Engineering a minibinder against CheD

The binder covers a surface made mostly of loops, with some strand and helix, on CheD, a probable chemoreceptor glutamine deamidase from Desulfitobacterium hafniense.

Target sequence: MSNVISVGMADLKTTKAPNILMTAGLGSCIGICVHDPIQKVGGMAHIMLPTAGSAPGGNPAKYADTAMDLLVTEILRLGASKSRLRAKMAGGAQMFSFPGKPPVLKIGDRNAEQVIVELKRLGIPLLVSDVGGSFGRTIHFDVGTGDLKVRTINHGEKVI

Starting 63-residue minibinder: MTEKEEELLLLKNALKQLEDPEEYKNVFGISEKTLKKLKKRFKKALEIAKKTGDWDPSFFFIN

Predicted structure:
């Protein structure tokens, strides 16, 4: 029997098959999902901002750069092999923009860009992403299969 | 979770992202005045959504 484990904003969790990690409320935030498909262990982080910058301390799960380090560390602690890690991500929307008016903030784009930078630094392939747009997402990540189910409030559901 | 609950969560998360003005000034280059204006609009949108179930996406734009 599988359990669904909820990951809150600025939080991260790791687990083993057959458990499912889920997070909701992905506007401009990113849900970054990583697993070892052989050991069938993995994790998810719900990051808010791209970098911790010059403000050290606080919650490492809040920022893409610090969250990626912690997430990988915790997945390895479950017995994963770093060379087998594969990643998927979703989110990074520009939630509340009107046609013909420029957005004030590009937080979603900045978050997605930074996750890509951090994955390259860590040597982890990004297999697929569902980022951008102007709608919220809820995601479910199966750490065993690597399936990422993405549901949007008004645009249905798909598996990537 | 209902569609309304998901929309409220999106607004709450947006406010949380805007919580630290120094992070936004340093990372995104927006002024504290602009950030305070956005936070005020999101807080108003959240209050309306909690009471009436309606919210207005124009609250993200600053004219």
């Amino acid at each position: 029997m599988s359990n669904v484990i909820s990951v809150g904003m600025a939080d991260l969790k790791t687990t083993k098959a057959p458990n499912i990690l889920m997070t909701a409320g992905l506007g401009s935030c990113i849900g970054i999902c990583v697993h070892d498909p052989i050991q069938k262990v993995g994790g998810m982080a719900h990051i808010m901002l791209p970098t911790a910058g010059s403000a050290p301390g606080g919650n490492p799960a809040k920022y893409a750069d610090t969250a990626m380090d912690l997430l990988v560390t915790e997945i390895l602690r479950l017995g994963a092999s770093k060379s087998r890690l594969r990643a998927k991500m979703a989110g990074g929307a520009q939630m509340f923009s009107f046609p013909g008016k420029p957005p004030v903030l590009k937080i979603g784009d900045r978050n997605a860009e930074q996750v890509i930078v951090e994955l390259k630094r860590l040597g982890i392939p990004l297999l697929v992403s569902d980022v951008g747009g102007s709608f919220g997402r809820t995601i479910h990540f199966d750490v065993g299969t690597g399936d990422l189910k993405v549901r949007t409030i008004n645009h249905g559901e798909k598996v990537i | 979770m209902t569609e309304k609950e998901e929309e409220l969560l999106l607004l709450k998360n947006a406010l949380k992202q805007l919580e630290d003005p120094e992070e936004y000034k340093n990372v995104f280059g927006i002024s504290e005045k602009t950030l305070k204006k956005l936070k005020k609009r999101f807080k108003k949108a959240l209050e309306i959504a909690k009471k009436t179930g309606d919210w207005d996406p124009s609250f993200f734009f600053i004219n």

Every structure and effect on binding described here comes from computation, not experiment. Each mutant is built on and compared with the parent sequence, the best design so far. Edited residues belong to the binder, and the partners they touch belong to CheD.

1. N26R changes a helix 2 asparagine whose contacts are unknown, because the starting design cannot be placed reliably on CheD. Against the parent sequence, the mutant ranks higher for predicted binding and is kept. Arg26 hydrogen-bonds to the side chain and backbone of target Thr51 and rests against Gly53. Its reach and multiple donors probably help anchor the helix.

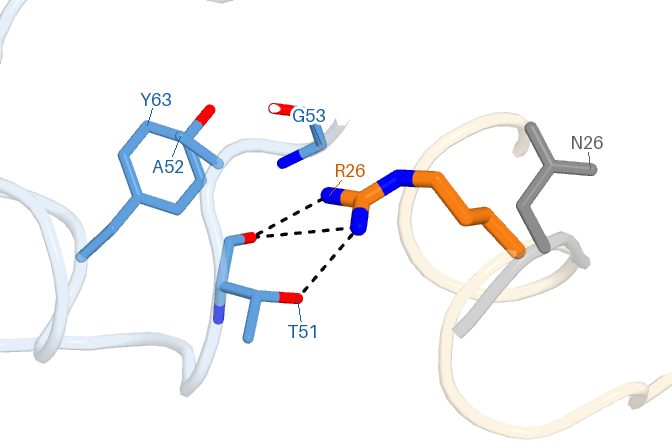
N26R (old side chain gray, new orange) with target Thr51, Ala52, Gly53 and Tyr63 (blue). Dashes in these pictures mark polar contacts in a single prediction; the discussion ignores those that don't recur across predictions.

2. E6H/L9F/F61Y alters Glu6, salt-bridged to target Arg151; Leu9, against Ala24 and Gly25; and Phe61, against Ala93, Met95, Ser134 and Phe135. Predicted affinity falls, and the edits are dropped. The binder shifts, Tyr61 moves to Phe98 and Lys101, and Phe9 keeps the same partners. His6 lacks the salt bridge, one plausible cost.

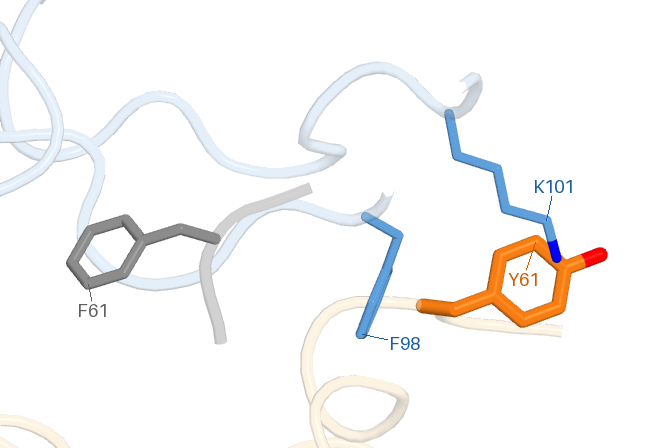
F61Y with target Phe98 and Lys101, the old binder overlaid on the new pose.

3. L38M replaces a helix 3 leucine touching target Phe96 and Phe98. The edit is predicted to preserve affinity and is not adopted. Met38 touches Phe96 and Leu105, apparently an even exchange of hydrophobic contacts.

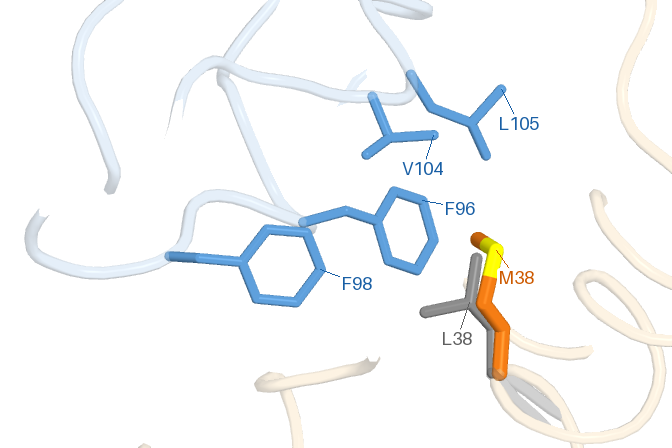
L38M with target Phe96, Phe98, Val104 and Leu105.

4. V27L/F60L/F61E changes Val27, against target Pro50; Phe60, grazing Met95 and Phe96; and Phe61, with the partners noted above. The mutant is expected to bind better than the parent sequence and replaces it. Leu27 adds Leu49 and a backbone hydrogen bond to Arg110, while Leu60 and Glu61 only brush CheD. Fuller packing at position 27 may help, though no edit is tested alone.

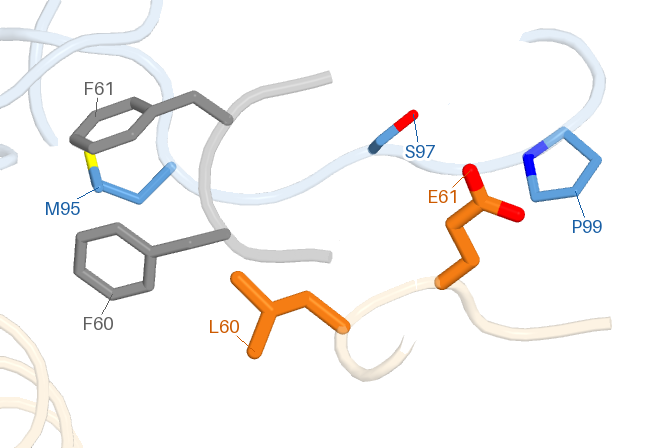
F61E and F60L with target Met95, Ser97 and Pro99, the old binder overlaid on the new pose.

5. L10Q/E23M/F42W alters Leu10, against target Gly25, Leu26 and Gly136; Glu23, salt-bridged to Lys62 and hydrogen-bonded to Tyr63; and Phe42, against Phe96. In short, predicted binding is far worse, and the mutant is discarded. It has no reliable placement, so new contacts are unknown. Lost hydrophobicity, lost charge and added bulk could each contribute.

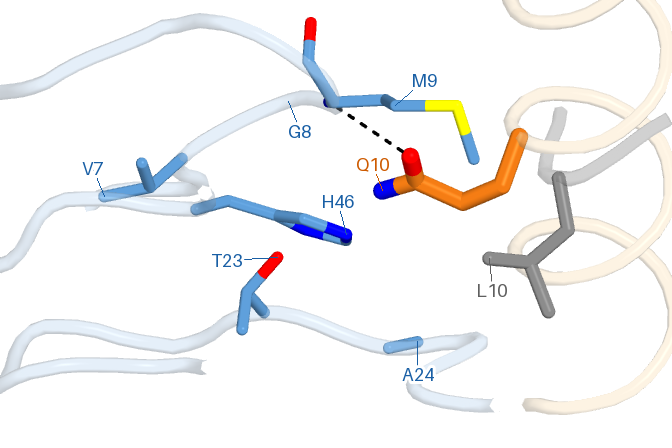
L10Q with target Met9, Thr23, Ala24 and His46, the old binder overlaid on the new pose.

6. T34L/L38M/P57R changes Thr34 and Pro57, neither in lasting contact, and Leu38, against target Phe96, Phe98 and Leu105. The mutant ranks above the parent sequence in predicted binding and is carried forward. Arg57 hydrogen-bonds to the Ser134 backbone, Met38 touches Phe96 and Leu105, and Leu34 finds no partner. Since L38M alone was neutral earlier, the other edits are likelier contributors.

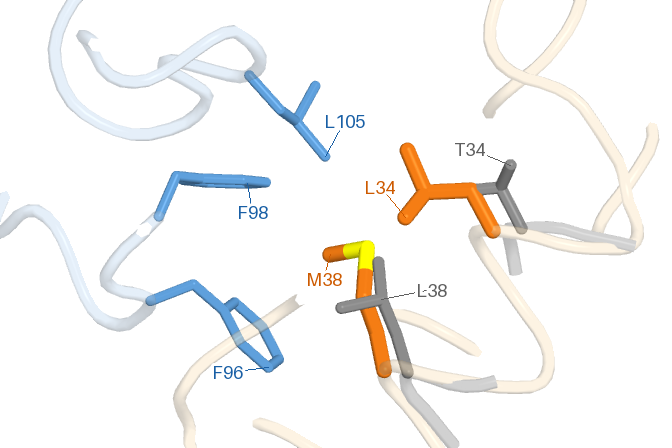
L38M and T34L with target Phe96, Phe98 and Leu105.

7. E3Y/L10Y/E61K alters Glu3, grazing target Arg151, Ile153 and Asn154; Leu10, against Gly25, Met95, Gly136 and Ile153; and Glu61, against Pro99. Computed affinity falls, so the parent sequence stays. Tyr3 hydrogen-bonds to Arg151 and His155, but binder Glu23 and Arg26 lose hydrogen bonds to Tyr63 and Thr51, respectively. Bulky Tyr10, now against Gly27, may disturb the wider fit.

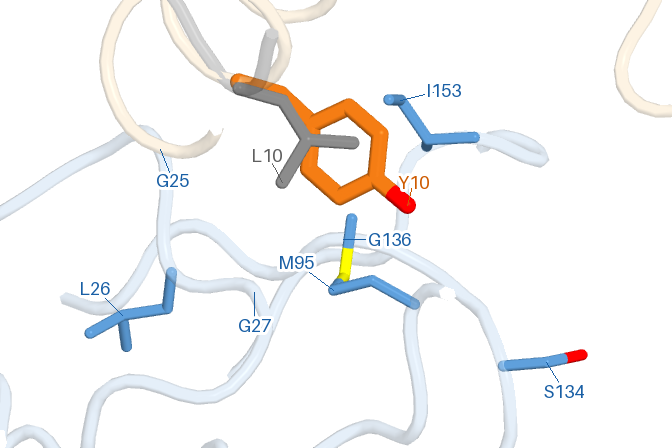
L10Y with target Gly25, Gly27, Met95, Gly136 and Ile153.

8. F59L replaces a loop phenylalanine that has no stable contact with CheD. The edit is predicted to enhance affinity and is kept. Leu59 has no stable contact either, so the contacts do not explain the gain.

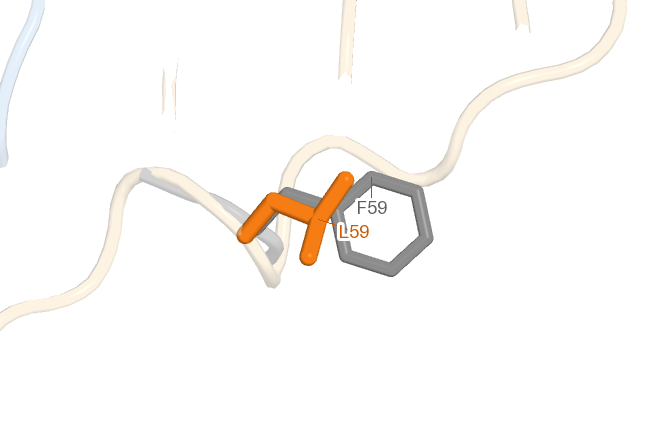
F59L, with no target residue close enough to draw.

9. E19A removes a helix 1 glutamate without a steady target partner. The mutant is expected to bind on par with the parent sequence and is set aside. Ala19 also lacks a partner, suggesting that this charge matters little to the interface.

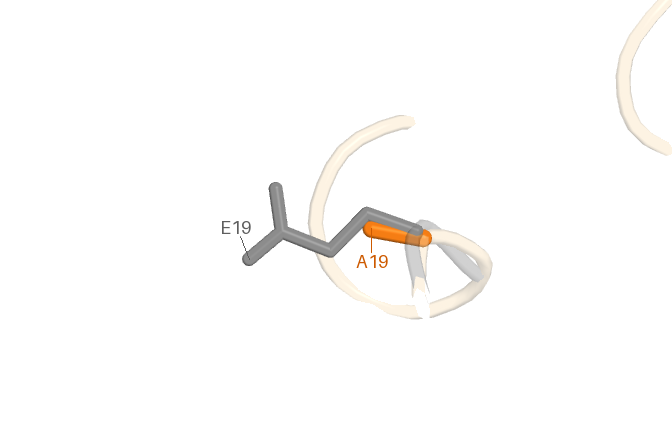
E19A, with no target residue near enough to show.

10. Q17F/E23I/I30K changes Gln17, hydrogen-bonded to target Ser28 and the Met48 backbone; Glu23, bonded to Lys62 and Tyr63; and Ile30, against Leu105. Put briefly, modelled binding is far worse, and the edits are rejected. Phe17 touches Met48 and Ile107, Ile23 keeps only Leu49, and Lys30 loses contact. Hydrophobic side chains cannot replace the polar bonds, which probably explains part of the drop.

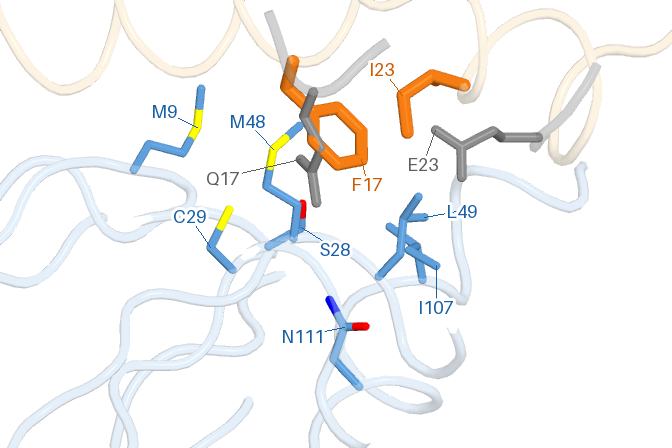
Q17F and E23I with target Ser28, Met48, Leu49 and Ile107.

11. E7K/A14M/F42V alters Glu7 and Ala14, both without lasting contacts, and Phe42, against target Phe96. The mutant outranks the parent sequence for predicted binding and takes its place. Lys7 reaches Ile153, Met14 meets Met95 and Phe96, and Val42 retains Phe96, which binder Leu18 now also touches. Together the edits may enclose that ring more snugly.

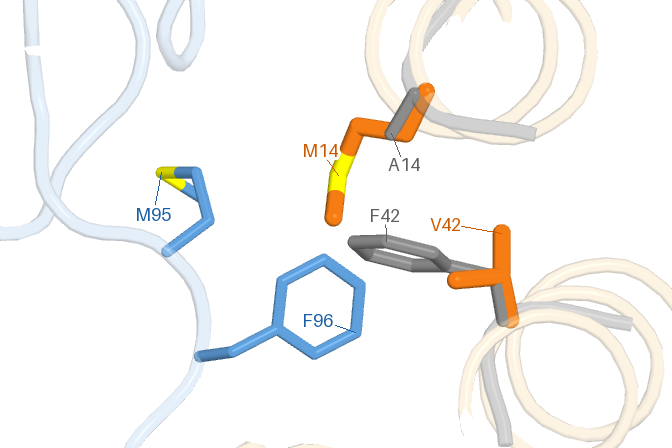
F42V and A14M with target Met95 and Phe96.

12. E3K/L27V/L60F changes Glu3, grazing target Ile153; Leu27, against Leu49 and Pro50; and Leu60, against Met95 and Phe96. Predicted affinity stays level, and the parent sequence stands. Lys3 remains peripheral, Val27 loses Leu49 and Phe60 loses Met95. The latter two keep their backbone hydrogen bonds to Arg110 and Ser97, which may explain the tolerance.

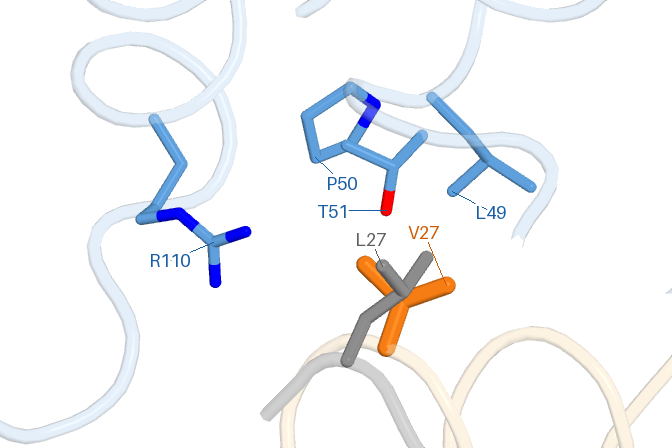
L27V with target Leu49, Pro50, Thr51 and Arg110.

13. E3N/R26N/F28V alters Glu3, near target Ile153; Arg26, hydrogen-bonded to Thr51 and Ala52; and Phe28, against Leu49, Pro50, Leu105, Ile107 and Arg110. The mutant is modelled as affinity-preserving and is not adopted. The binder shifts: Asn3 hydrogen-bonds to Arg151, Asn26 touches Leu49 and Val28 grazes Val104. Binder Asp20 and Glu22 replace Glu23 in pairing with target Lys62, so rearrangement may offset the losses.

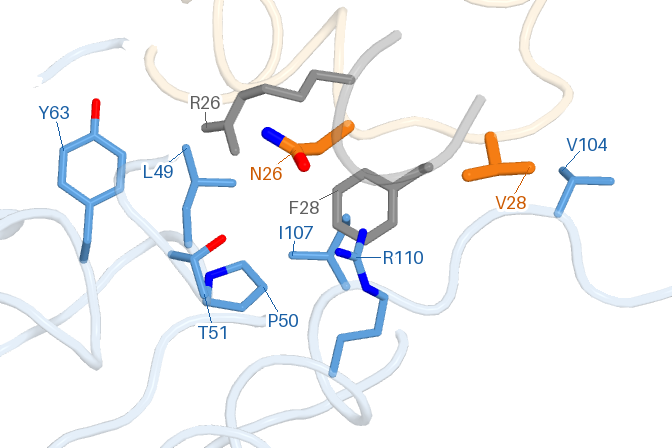
F28V and R26N with target Leu49, Pro50, Thr51, Val104 and Arg110.

14. L9I/Y24M/K51E changes Leu9, against target Ala24 and Gly25; Tyr24, against Leu49 and Ile107; and Lys51, which has no steady partner. The mutant is expected to bind slightly better than the parent sequence and is kept. Ile9 retains only Ala24, Met24 only Leu49, and Glu51 stays free. The contacts do not account for this small gain.

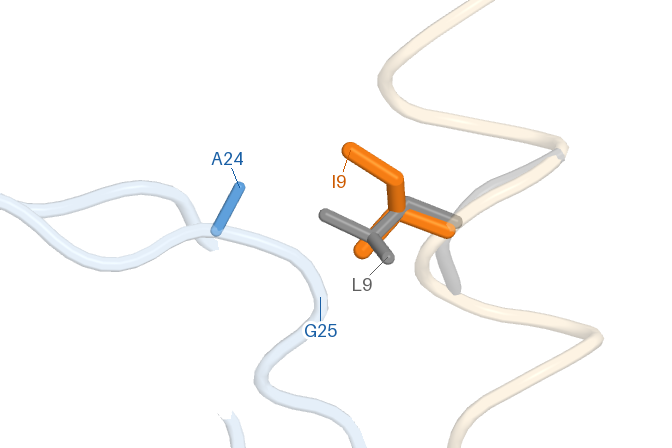
L9I with target Ala24 and Gly25.

15. E23I/L60Y/I62L alters Glu23, bonded to target Lys62 and Tyr63, along with Leu60 and Ile62, which both touch Phe96 and pair with the Ser97 backbone. In a word, predicted binding is worse, and the edits are dropped. Ile23 keeps only Leu49 and Tyr60 disengages, while Leu62 holds Phe96 and Ser97 but loses Phe98. Lost polar bonds at positions 23 and 60 are plausible causes.

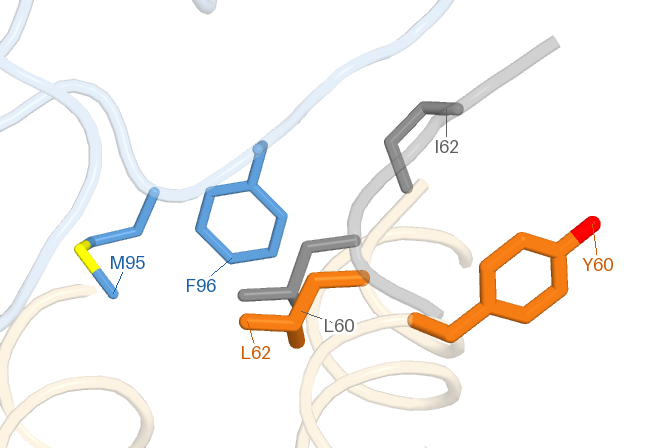
I62L and L60Y with target Met95 and Phe96, the old binder overlaid on the new pose.

16. N63Y replaces the terminal asparagine, which brushes target Pro99 and Lys101. The mutant ranks about equally with the parent sequence for predicted binding and is not kept. Tyr63 rests on Pro99, a contact probably too peripheral to matter.

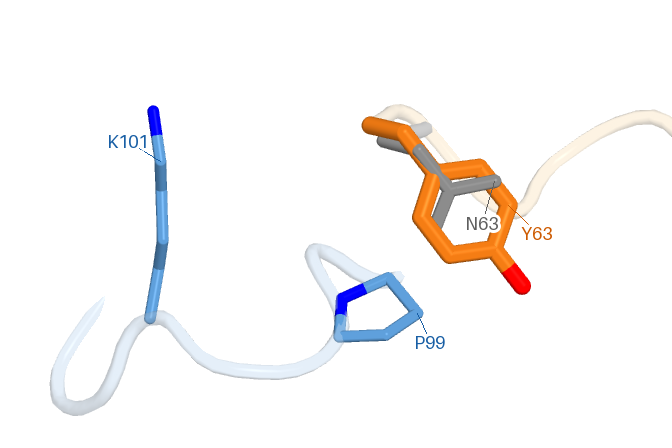
N63Y with target Pro99 and Lys101.

The best design is mutant 14, which also carries the edits of mutants 1, 4, 6, 8 and 11. It has a confidently modelled interface and is predicted to bind far better than the start.

Final sequence: MTEKEEKLILLKNMLKQLEDPEEMKRLFGISEKLLKKMKKRVKKALEIAKETGDWDRSLLEIN

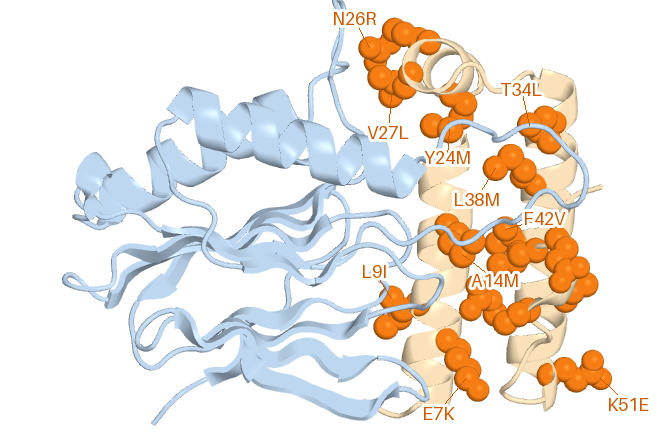
The final complex, with CheD pale blue, the binder pale orange and side chains that differ from the start as orange spheres.

Against CheD, the predictions favor hydrophobic cover for two patches. Binder Met14, Leu18, Leu34, Met38, Val42, Leu60 and Ile62 gather around target Met95, Phe96 and Phe98, with the backbone at positions 60 and 62 bonded to Ser97. Binder Met24, Leu27 and Phe28 cover the patch at target Leu49 and Pro50. Both regions tolerate some exchange among hydrophobic side chains.

The predictions also favor polar anchors: glutamine at binder position 17 for target Ser28 and the Met48 backbone, glutamate at 23 for Lys62 and Tyr63, and glutamate at 6 for Thr138 and Arg151. Arginines at 26 and 57 reach the target backbone, although a shifted pose manages without Arg26.

The main thing to avoid is a hydrophobic residue at binder position 23, since every mutant carrying one is predicted to bind worse. Glutamine or tyrosine at 10, phenylalanine at 17, histidine at 6 and tyrosine at 60 are also suspect. All of these come with other edits, so their individual costs remain inferences.